A minibinder against a Xenopus DELTA-thalatoxin-Avl1a-like protein

The starting design is a helical minibinder of 78 residues that lies against surface loops of its target, a DELTA-thalatoxin-Avl1a-like protein from Xenopus. All structures and binding outcomes here are computed, not measured.

Target sequence: MQPLVELVSKVDTGRCVCIEIANKTSSITLSSPSSYCDSGFVYCPPPPTISPGNVDHCMFVKTPSTACGSVGVLTYHYSETHTIAILFSNPFDYNIHSIYFGALITDEVRKADQALYNEMYHYDGQSDHQKLIEVTRNGESLGVHLGHVKVLATMSNDKKAILRVEILETGA

Starting design: GPIYNALRILYPEELGDFIQMVKLLIATQPPGSADAIRLQEILDAAEAGDEGNLDADLNFLKQFFEANPDLYEKYIKH

Backbone model:
């Protein structure tokens, strides 16, 4: 069992999203994290920075004693003017809603808030720098890019889901 | 409907959370009120593992949330 999978399995919750972030760049530091929970709350906060070559994680859980899921947005800055945002949505009732996840790369400084969540959750377009994906089968994957920064992400179709994010530099 | 379905998932999957939710709902009601008494009966059944009246209990909770929008927002919606 992978260490992160073992860690997640031991958390006593009915719905969660653990976000693993691998900084696969040689020179970009991820910094100034922000999170917004439309449902649930932060269980393990995002680290203040993720240096080039490093991997770290954070975790969001449903609110205990409710029939609500784990839903929100996480942001990191990768320069003074650029933001990566990750949307996660692990709902409580899968008969009504599917698991969703999304990514946005933007040349604006953004913080995770209700406005960013609403913008990403209701995104119905197709662009190179923003996507929203329904998780089906065993999981799904997406990729977005802006300039020379690329974000690849996968999310499992589980009550205790793992959303794996890779930040890369590309020649595109 | 959606409230009943959510309760039908919560009860078997997260019985401890269901029990705690009902305790919190009781605390929102005037002591001795009809709703407080019925909620206490639901709590007692859940703590005893008694599912003999589960459909009626969950239907009462559905109606309770329909009549209490702030509690619906806090515990079910989202």
């Amino acid at each position: 069992m992978q260490p992160l999978v073992e860690l997640v399995s031991k958390v006593d919750t009915g719905r969660c999203v653990c976000i693993e972030i691998a900084n696969k760049t040689s020179s970009i530091t991820l910094s100034s994290p922000s999170s917004y929970c439309d449902s649930g709350f932060v269980y393990c906060p995002p680290p203040p920075t993720i240096s080039p070559g490093n991997v770290d994680h954070c975790m969001f859980v449903k609110t205990p004693s409710t029939a609500c899921g784990s839903v929100g947005v996480l942001t990191y800055h990768y320069s003074e003017t650029h933001t990566i945002a990750i949307l996660f949505s692990n709902p409580f009732d899968y008969n009504i809603h599917s698991i969703y996840f999304g990514a946005l790369i933007t040349d604006e400084v953004r913080k995770a808030d209700q406005a960013l969540y609403n913008e990403m959750y209701h995104y119905d377009g197709q662009s190179d720098h923003q996507k929203l994906i329904e998780v089906t089968r065993n999981g799904e994957s997406l990729g977005v890019h802006l300039g020379h920064v690329k974000v690849l992400a996968t999310m499992s179709n589980d009550k205790k889901a793992i959303l794996r994010v890779e930040i890369l530099e590309t020649g595109a | 409907g959606p409230i009943y379905n959510a309760l039908r998932i919560l009860y078997p999957e997260e019985l401890g959370d269901f029990i705690q939710m009902v305790k919190l709902l009781i605390a929102t009601q005037p002591p001795g009120s009809a709703d407080a008494i019925r909620l206490q009966e639901i709590l007692d059944a859940a703590e005893a593992g008694d599912e003999g009246n589960l459909d009626a209990d969950l239907n009462f909770l559905k109606q309770f949330f329909e009549a209490n929008p702030d509690l619906y927002e806090k515990y079910i919606k989202h």

On the binder's first helix, Ile9 and Leu10 cover target Phe92, while Glu13 pairs with target Arg15 and Lys159. Binder Glu14 and Asp17 form salt bridges to target Lys62, and the second helix leans on target Ser65. Near the binder's C terminus, Tyr75 and His78 make backbone hydrogen bonds to the target. Each trial mutates the best design so far, called the parent.

The first trial changes isoleucine 9 to glutamate and tyrosine 75 to asparagine, and the predicted consequence is greatly weakened binding. In the parent, these side chains rest on target Phe92 and Asp93, and on target Thr66, respectively. The variant cannot be placed reliably, plausibly because polar groups replace nonpolar surface.

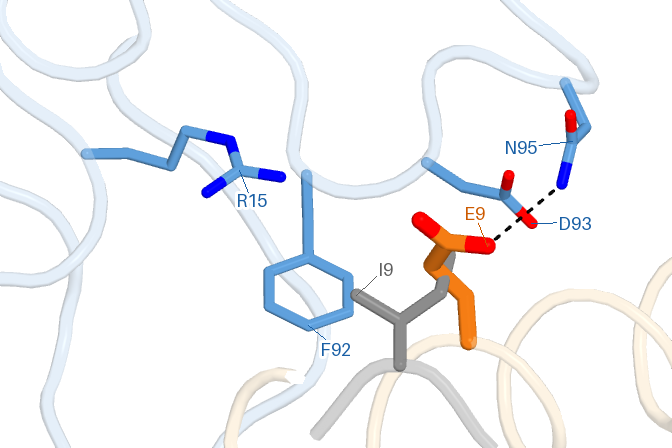
Isoleucine 9 (gray) to glutamate (orange), with target Arg15, Phe92, Asp93 and Asn95 (blue). The close-ups each come from a single predicted structure, whose polar contacts are dashed; the text goes by what most predictions agree on, which may be fewer bonds.

With asparagine 5 to aspartate and tyrosine 75 to phenylalanine, computed affinity roughly matches that of the parent, which is retained. Position 5 still grazes target Asp93. Phe75 keeps the packing against target Thr66 and the backbone bond to Ala67, so the hydroxyl appears dispensable.

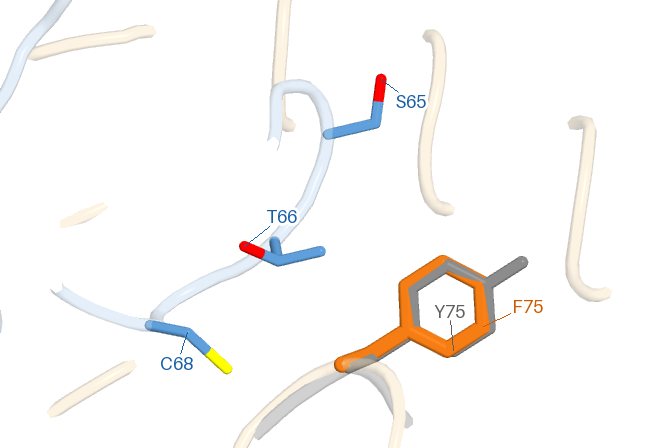
Tyrosine 75 to phenylalanine, beside target Ser65, Thr66 and Cys68.

Should the binder carry isoleucine 9 to leucine, its affinity is expected to fall. The fit against target Phe92 and Asp93 gives way to an uncertain placement. Since these side chains are isomers, shape seems to matter beyond hydrophobicity.

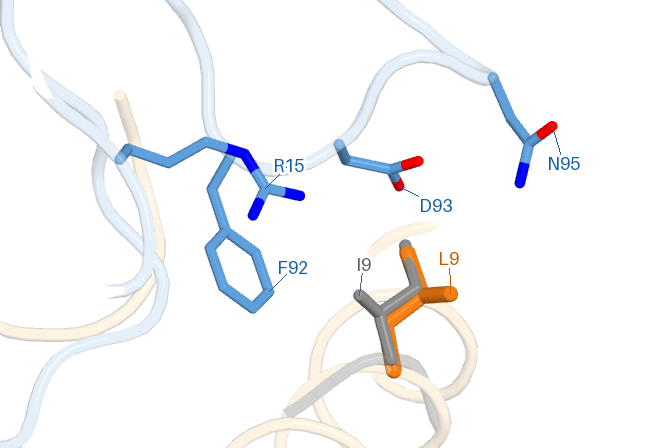
Isoleucine 9 to leucine, near target Phe92 and Asp93.

Introducing proline 2 to asparagine and aspartate 17 to tryptophan sharply lowers predicted affinity. Pro2 only brushes the target, whereas Asp17 pairs with target Lys62 and hydrogen bonds to the Ser65 backbone. No dependable complex emerges. A bulky, uncharged ring probably substitutes poorly for that carboxylate, though neither mutation is tested alone.

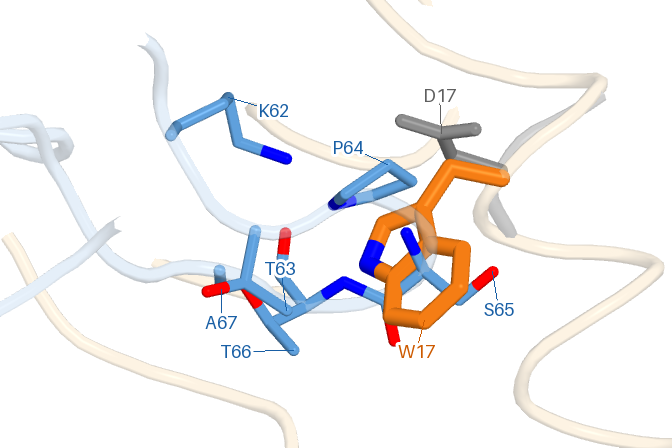
Aspartate 17 to tryptophan, overlaid on the parent's pose near target Lys62, Pro64 and Ser65.

The variant with leucine 10 to glutamate and glutamate 14 to asparagine is modelled as a severely compromised binder. It surrenders a nonpolar contact with target Thr66 and Phe92 and a charge facing Lys62. Either loss could explain why it finds no settled position.

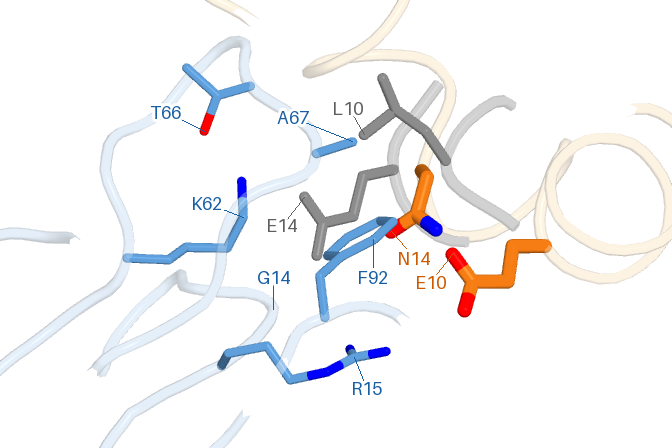
Leucine 10 to glutamate and glutamate 14 to asparagine, overlaid on the parent's pose near target Lys62, Thr66 and Phe92.

The variant combining asparagine 5 to arginine with histidine 78 to isoleucine loses predicted affinity. In the parent, Asn5 is peripheral, while His78 touches target Cys68 and bonds through its backbone to Ser39 and Gly69. The new arrangement is too uncertain to reveal the cause.

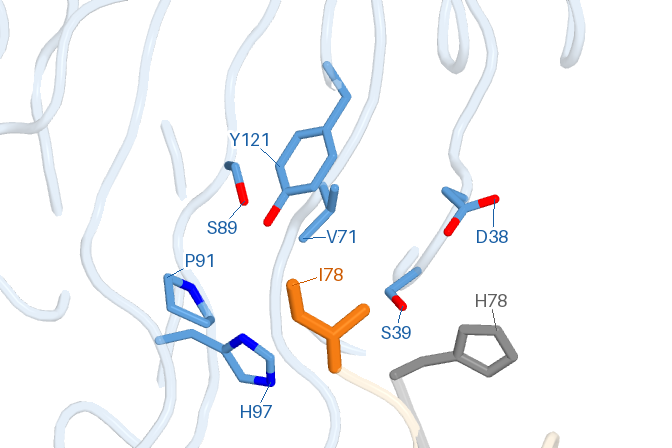
Histidine 78 to isoleucine, near target Asp38, Ser39 and His97.

The computed consequence of proline 12 to glutamate is greatly strengthened binding. Neither residue holds a steady contact with the target, although binder His78 now settles against target Ser39. Proline lacks a backbone amide hydrogen, so replacing it may regularize the first helix beside Glu13 and Glu14. This variant becomes the parent.

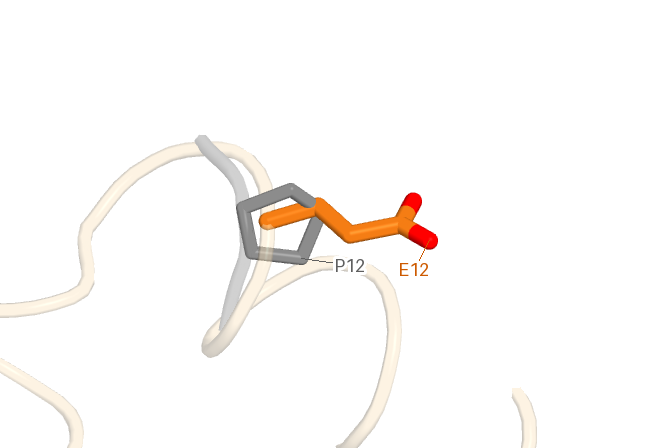
Proline 12 to glutamate, with no target residue close enough to draw.

With isoleucine 9 to histidine and lysine 74 to asparagine, predicted affinity drops far below the parent's. Lys74 only skims target Thr66 and Cys68, making the loss of isoleucine against target Phe92 the likelier cause, but there is no trustworthy pose to confirm this.

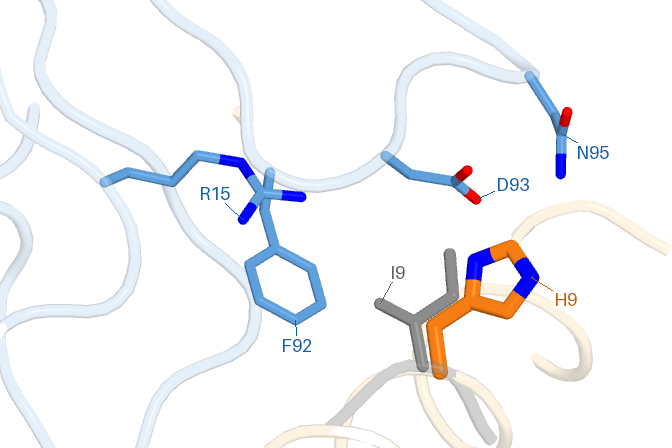
Isoleucine 9 to histidine, near target Phe92, Asp93 and Asn95.

Should the binder carry leucine 10 to phenylalanine and lysine 77 to arginine, its affinity is expected to fall steeply. The ring reaches target Ser65 and Ala67 as well as Thr66 and Phe92, and Arg77 gains a salt bridge to target Asp38. These added contacts do not explain the decline.

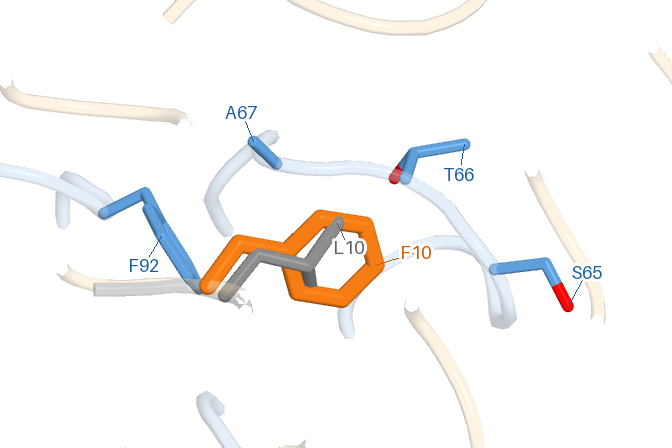
Leucine 10 to phenylalanine, among target Ser65, Thr66, Ala67 and Phe92.

Introducing isoleucine 9 to histidine and glutamate 14 to leucine greatly lowers computed affinity. His9 stays on target Phe92 and hydrogen bonds to Asp93 and Asn95, while Leu14 trades the salt bridge to target Lys62 for packing. Binder Asp17 also loses its bond to target Ser65. The new interactions apparently fail to repay these losses.

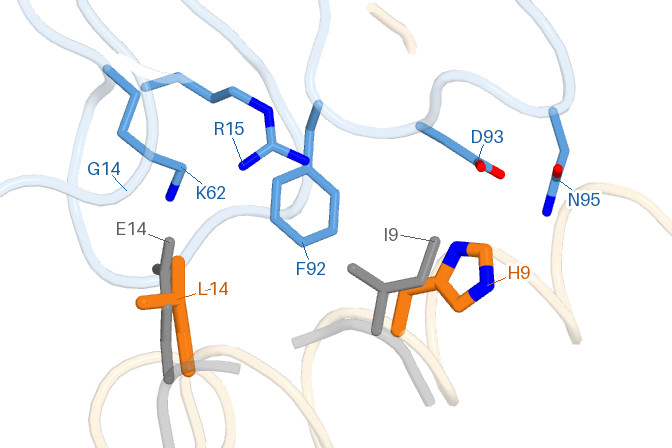
Isoleucine 9 to histidine and glutamate 14 to leucine, near target Lys62, Phe92 and Asp93.

The variant with glutamate 14 to methionine and leucine 24 to valine is predicted to behave as a much poorer binder. Met14 lies against target Gly14, Lys62 and Phe92 without a salt bridge, and position 24 loses its faint contact with target Ser65. Again, nonpolar packing seems no substitute for charge.

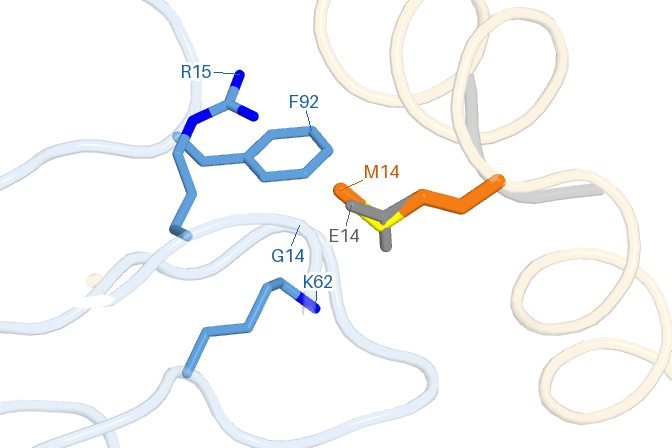
Glutamate 14 to methionine, near target Gly14, Lys62 and Phe92.

The variant pairing glycine 1 to serine with leucine 15 to proline gains predicted affinity and becomes the parent. Neither position steadily touches the target before or after, so contacts offer no explanation. Proline may suit the start of the second helix, where no amide hydrogen is needed.

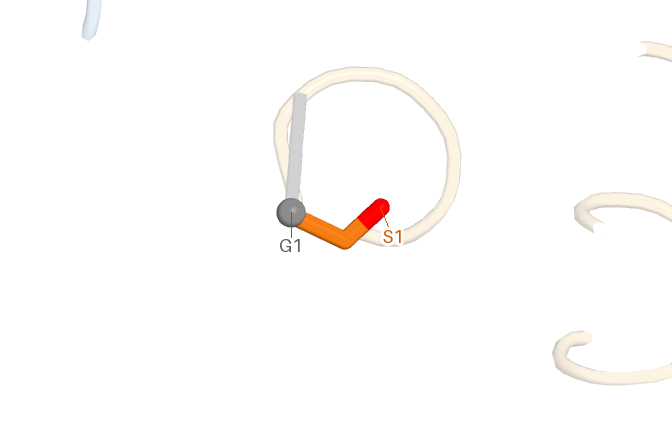
Glycine 1 to serine, with no target residue close enough to draw.

The modelled consequence of glutamine 20 to glutamate and histidine 78 to isoleucine is roughly preserved binding, and the parent stays. Position 20 loosens from target Ser65, and position 78 leaves target Cys68 and Gly69 to graze Ile96 and His97. Neither original side chain appears essential here.

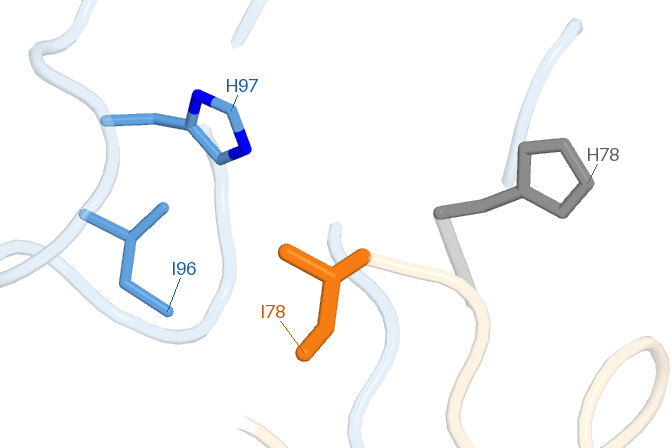
Histidine 78 to isoleucine, with the parent overlaid on the new pose near target Ile96 and His97.

With leucine 24 to isoleucine and tyrosine 72 to glutamine, computed affinity rises above the parent's, and both mutations are carried forward. Position 24 still only brushes target Ser65, and position 72 still has no steady contact. The benefit may be indirect: binder Lys77 gains hydrogen bonds to the backbones of target Asp38 and Ala67 and rests on Cys68, while binder His78 releases target Gly69.

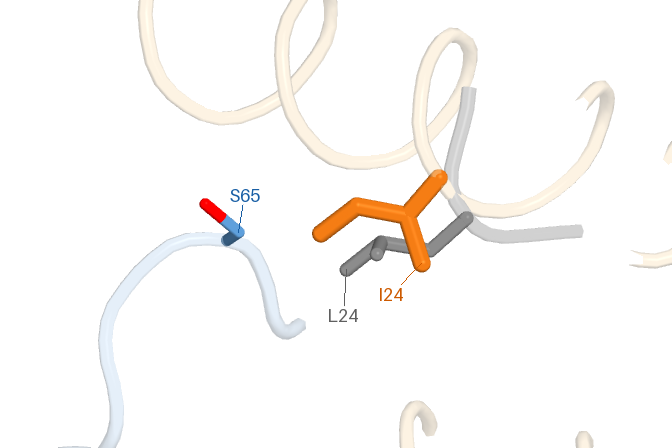
Leucine 24 to isoleucine, beside target Ser65.

Should the binder carry leucine 10 to valine and lysine 74 to glutamate, its affinity is expected to drop sharply. The shorter valine keeps target Ala67 and Phe92 but no longer reaches Thr66, and position 74 remains marginal. Binder Asp17 also loses its salt bridge to target Lys62, suggesting a wider loosening.

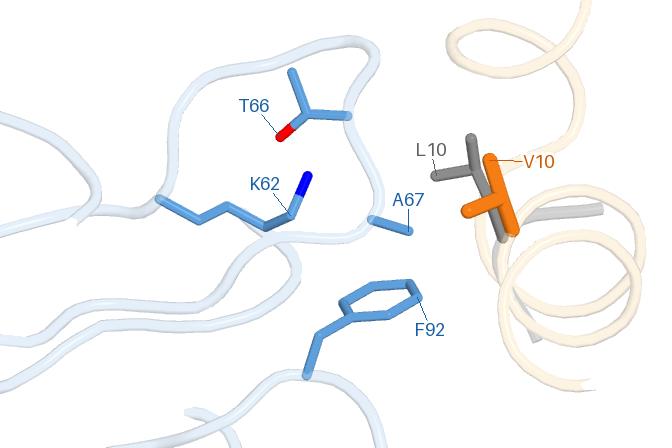
Leucine 10 to valine, near target Thr66, Ala67 and Phe92.

Introducing alanine 6 to glutamate and leucine 10 to isoleucine greatly lowers predicted affinity. Ile10 keeps leucine's partners, but Glu6 presses into a spot that alanine scarcely touches, beside target Ala67, Phe92 and Asp93. Repulsion from that aspartate is plausible, though altered branching at position 10 may contribute.

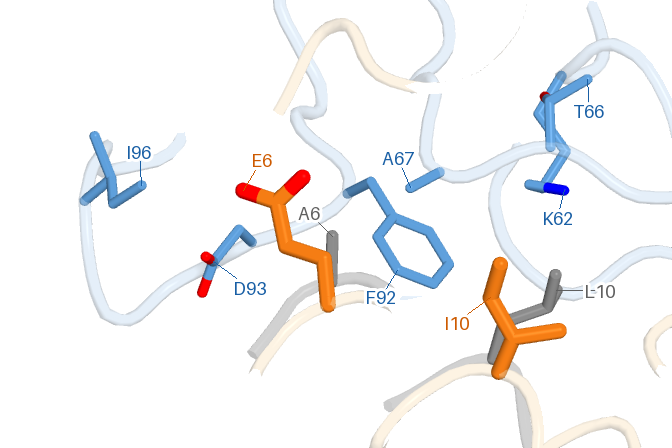
Alanine 6 to glutamate and leucine 10 to isoleucine, near target Ala67, Phe92 and Asp93.

The lysine 77 to tryptophan variant is modelled as a weaker binder. Tryptophan keeps the backbone bond to target Ala67 and meets Ile96, but forfeits the salt bridge and hydrogen bond to Asp38. Binder His78 also loses backbone bonds to target Phe92 and Asp93, so the lysine probably helps anchor the tail.

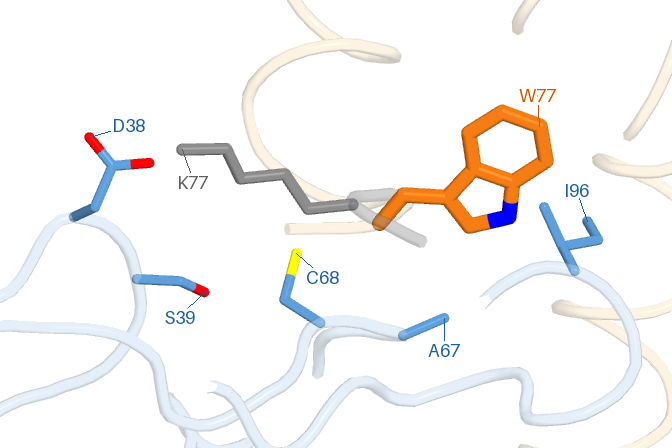
Lysine 77 to tryptophan, near target Asp38, Ala67 and Ile96.

The variant with isoleucine 9 to valine and isoleucine 24 to methionine loses computed affinity. Val9 retains target Phe92 but not Asp93, while position 24 stays in glancing contact with target Ser65. Binder Glu13 and Glu14 also lose packing, which new contacts at His78 apparently do not offset.

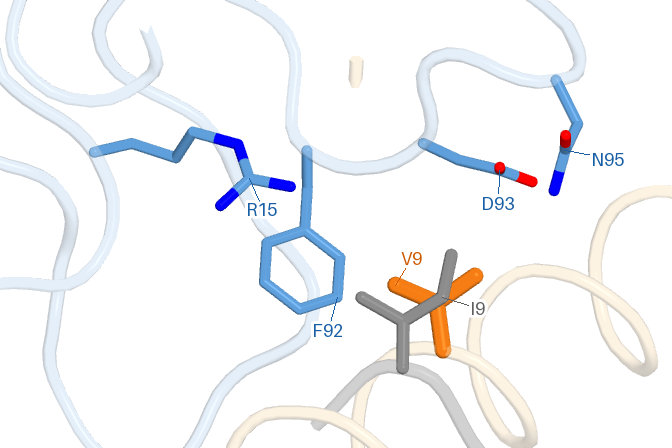
Isoleucine 9 to valine, near target Phe92 and Asp93.

The best design therefore combines glycine 1 to serine, proline 12 to glutamate, leucine 15 to proline, leucine 24 to isoleucine and tyrosine 72 to glutamine. It is predicted to bind far better than the starting design, with a confidently modelled interface.

Final design: SPIYNALRILYEEEPGDFIQMVKILIATQPPGSADAIRLQEILDAAEAGDEGNLDADLNFLKQFFEANPDLQEKYIKH

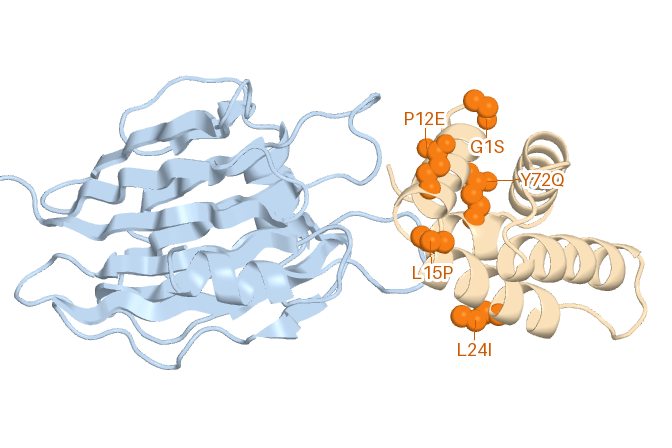
The final complex, with the target pale blue, the binder pale orange and the mutated side chains as orange spheres.

For this target, the predictions favor a closely fitted aliphatic patch bordered by complementary charges. Binder Ile9 and Leu10 cover target Phe92, while acidic residues at binder positions 13, 14 and 17 engage target Arg15, Lys159 and Lys62. An aromatic ring at position 75 suits target Thr66, and lysine at 77 suits target Asp38. The predicted gains come from positions with little or no direct contact, most clearly from removing proline at 12. The predictions discourage reshaping Ile9 or placing tryptophan at 77. On the weaker evidence of paired mutations, they also discourage replacing Leu10, removing the charge at 14 or 17, and putting an acid at position 6 beside target Asp93.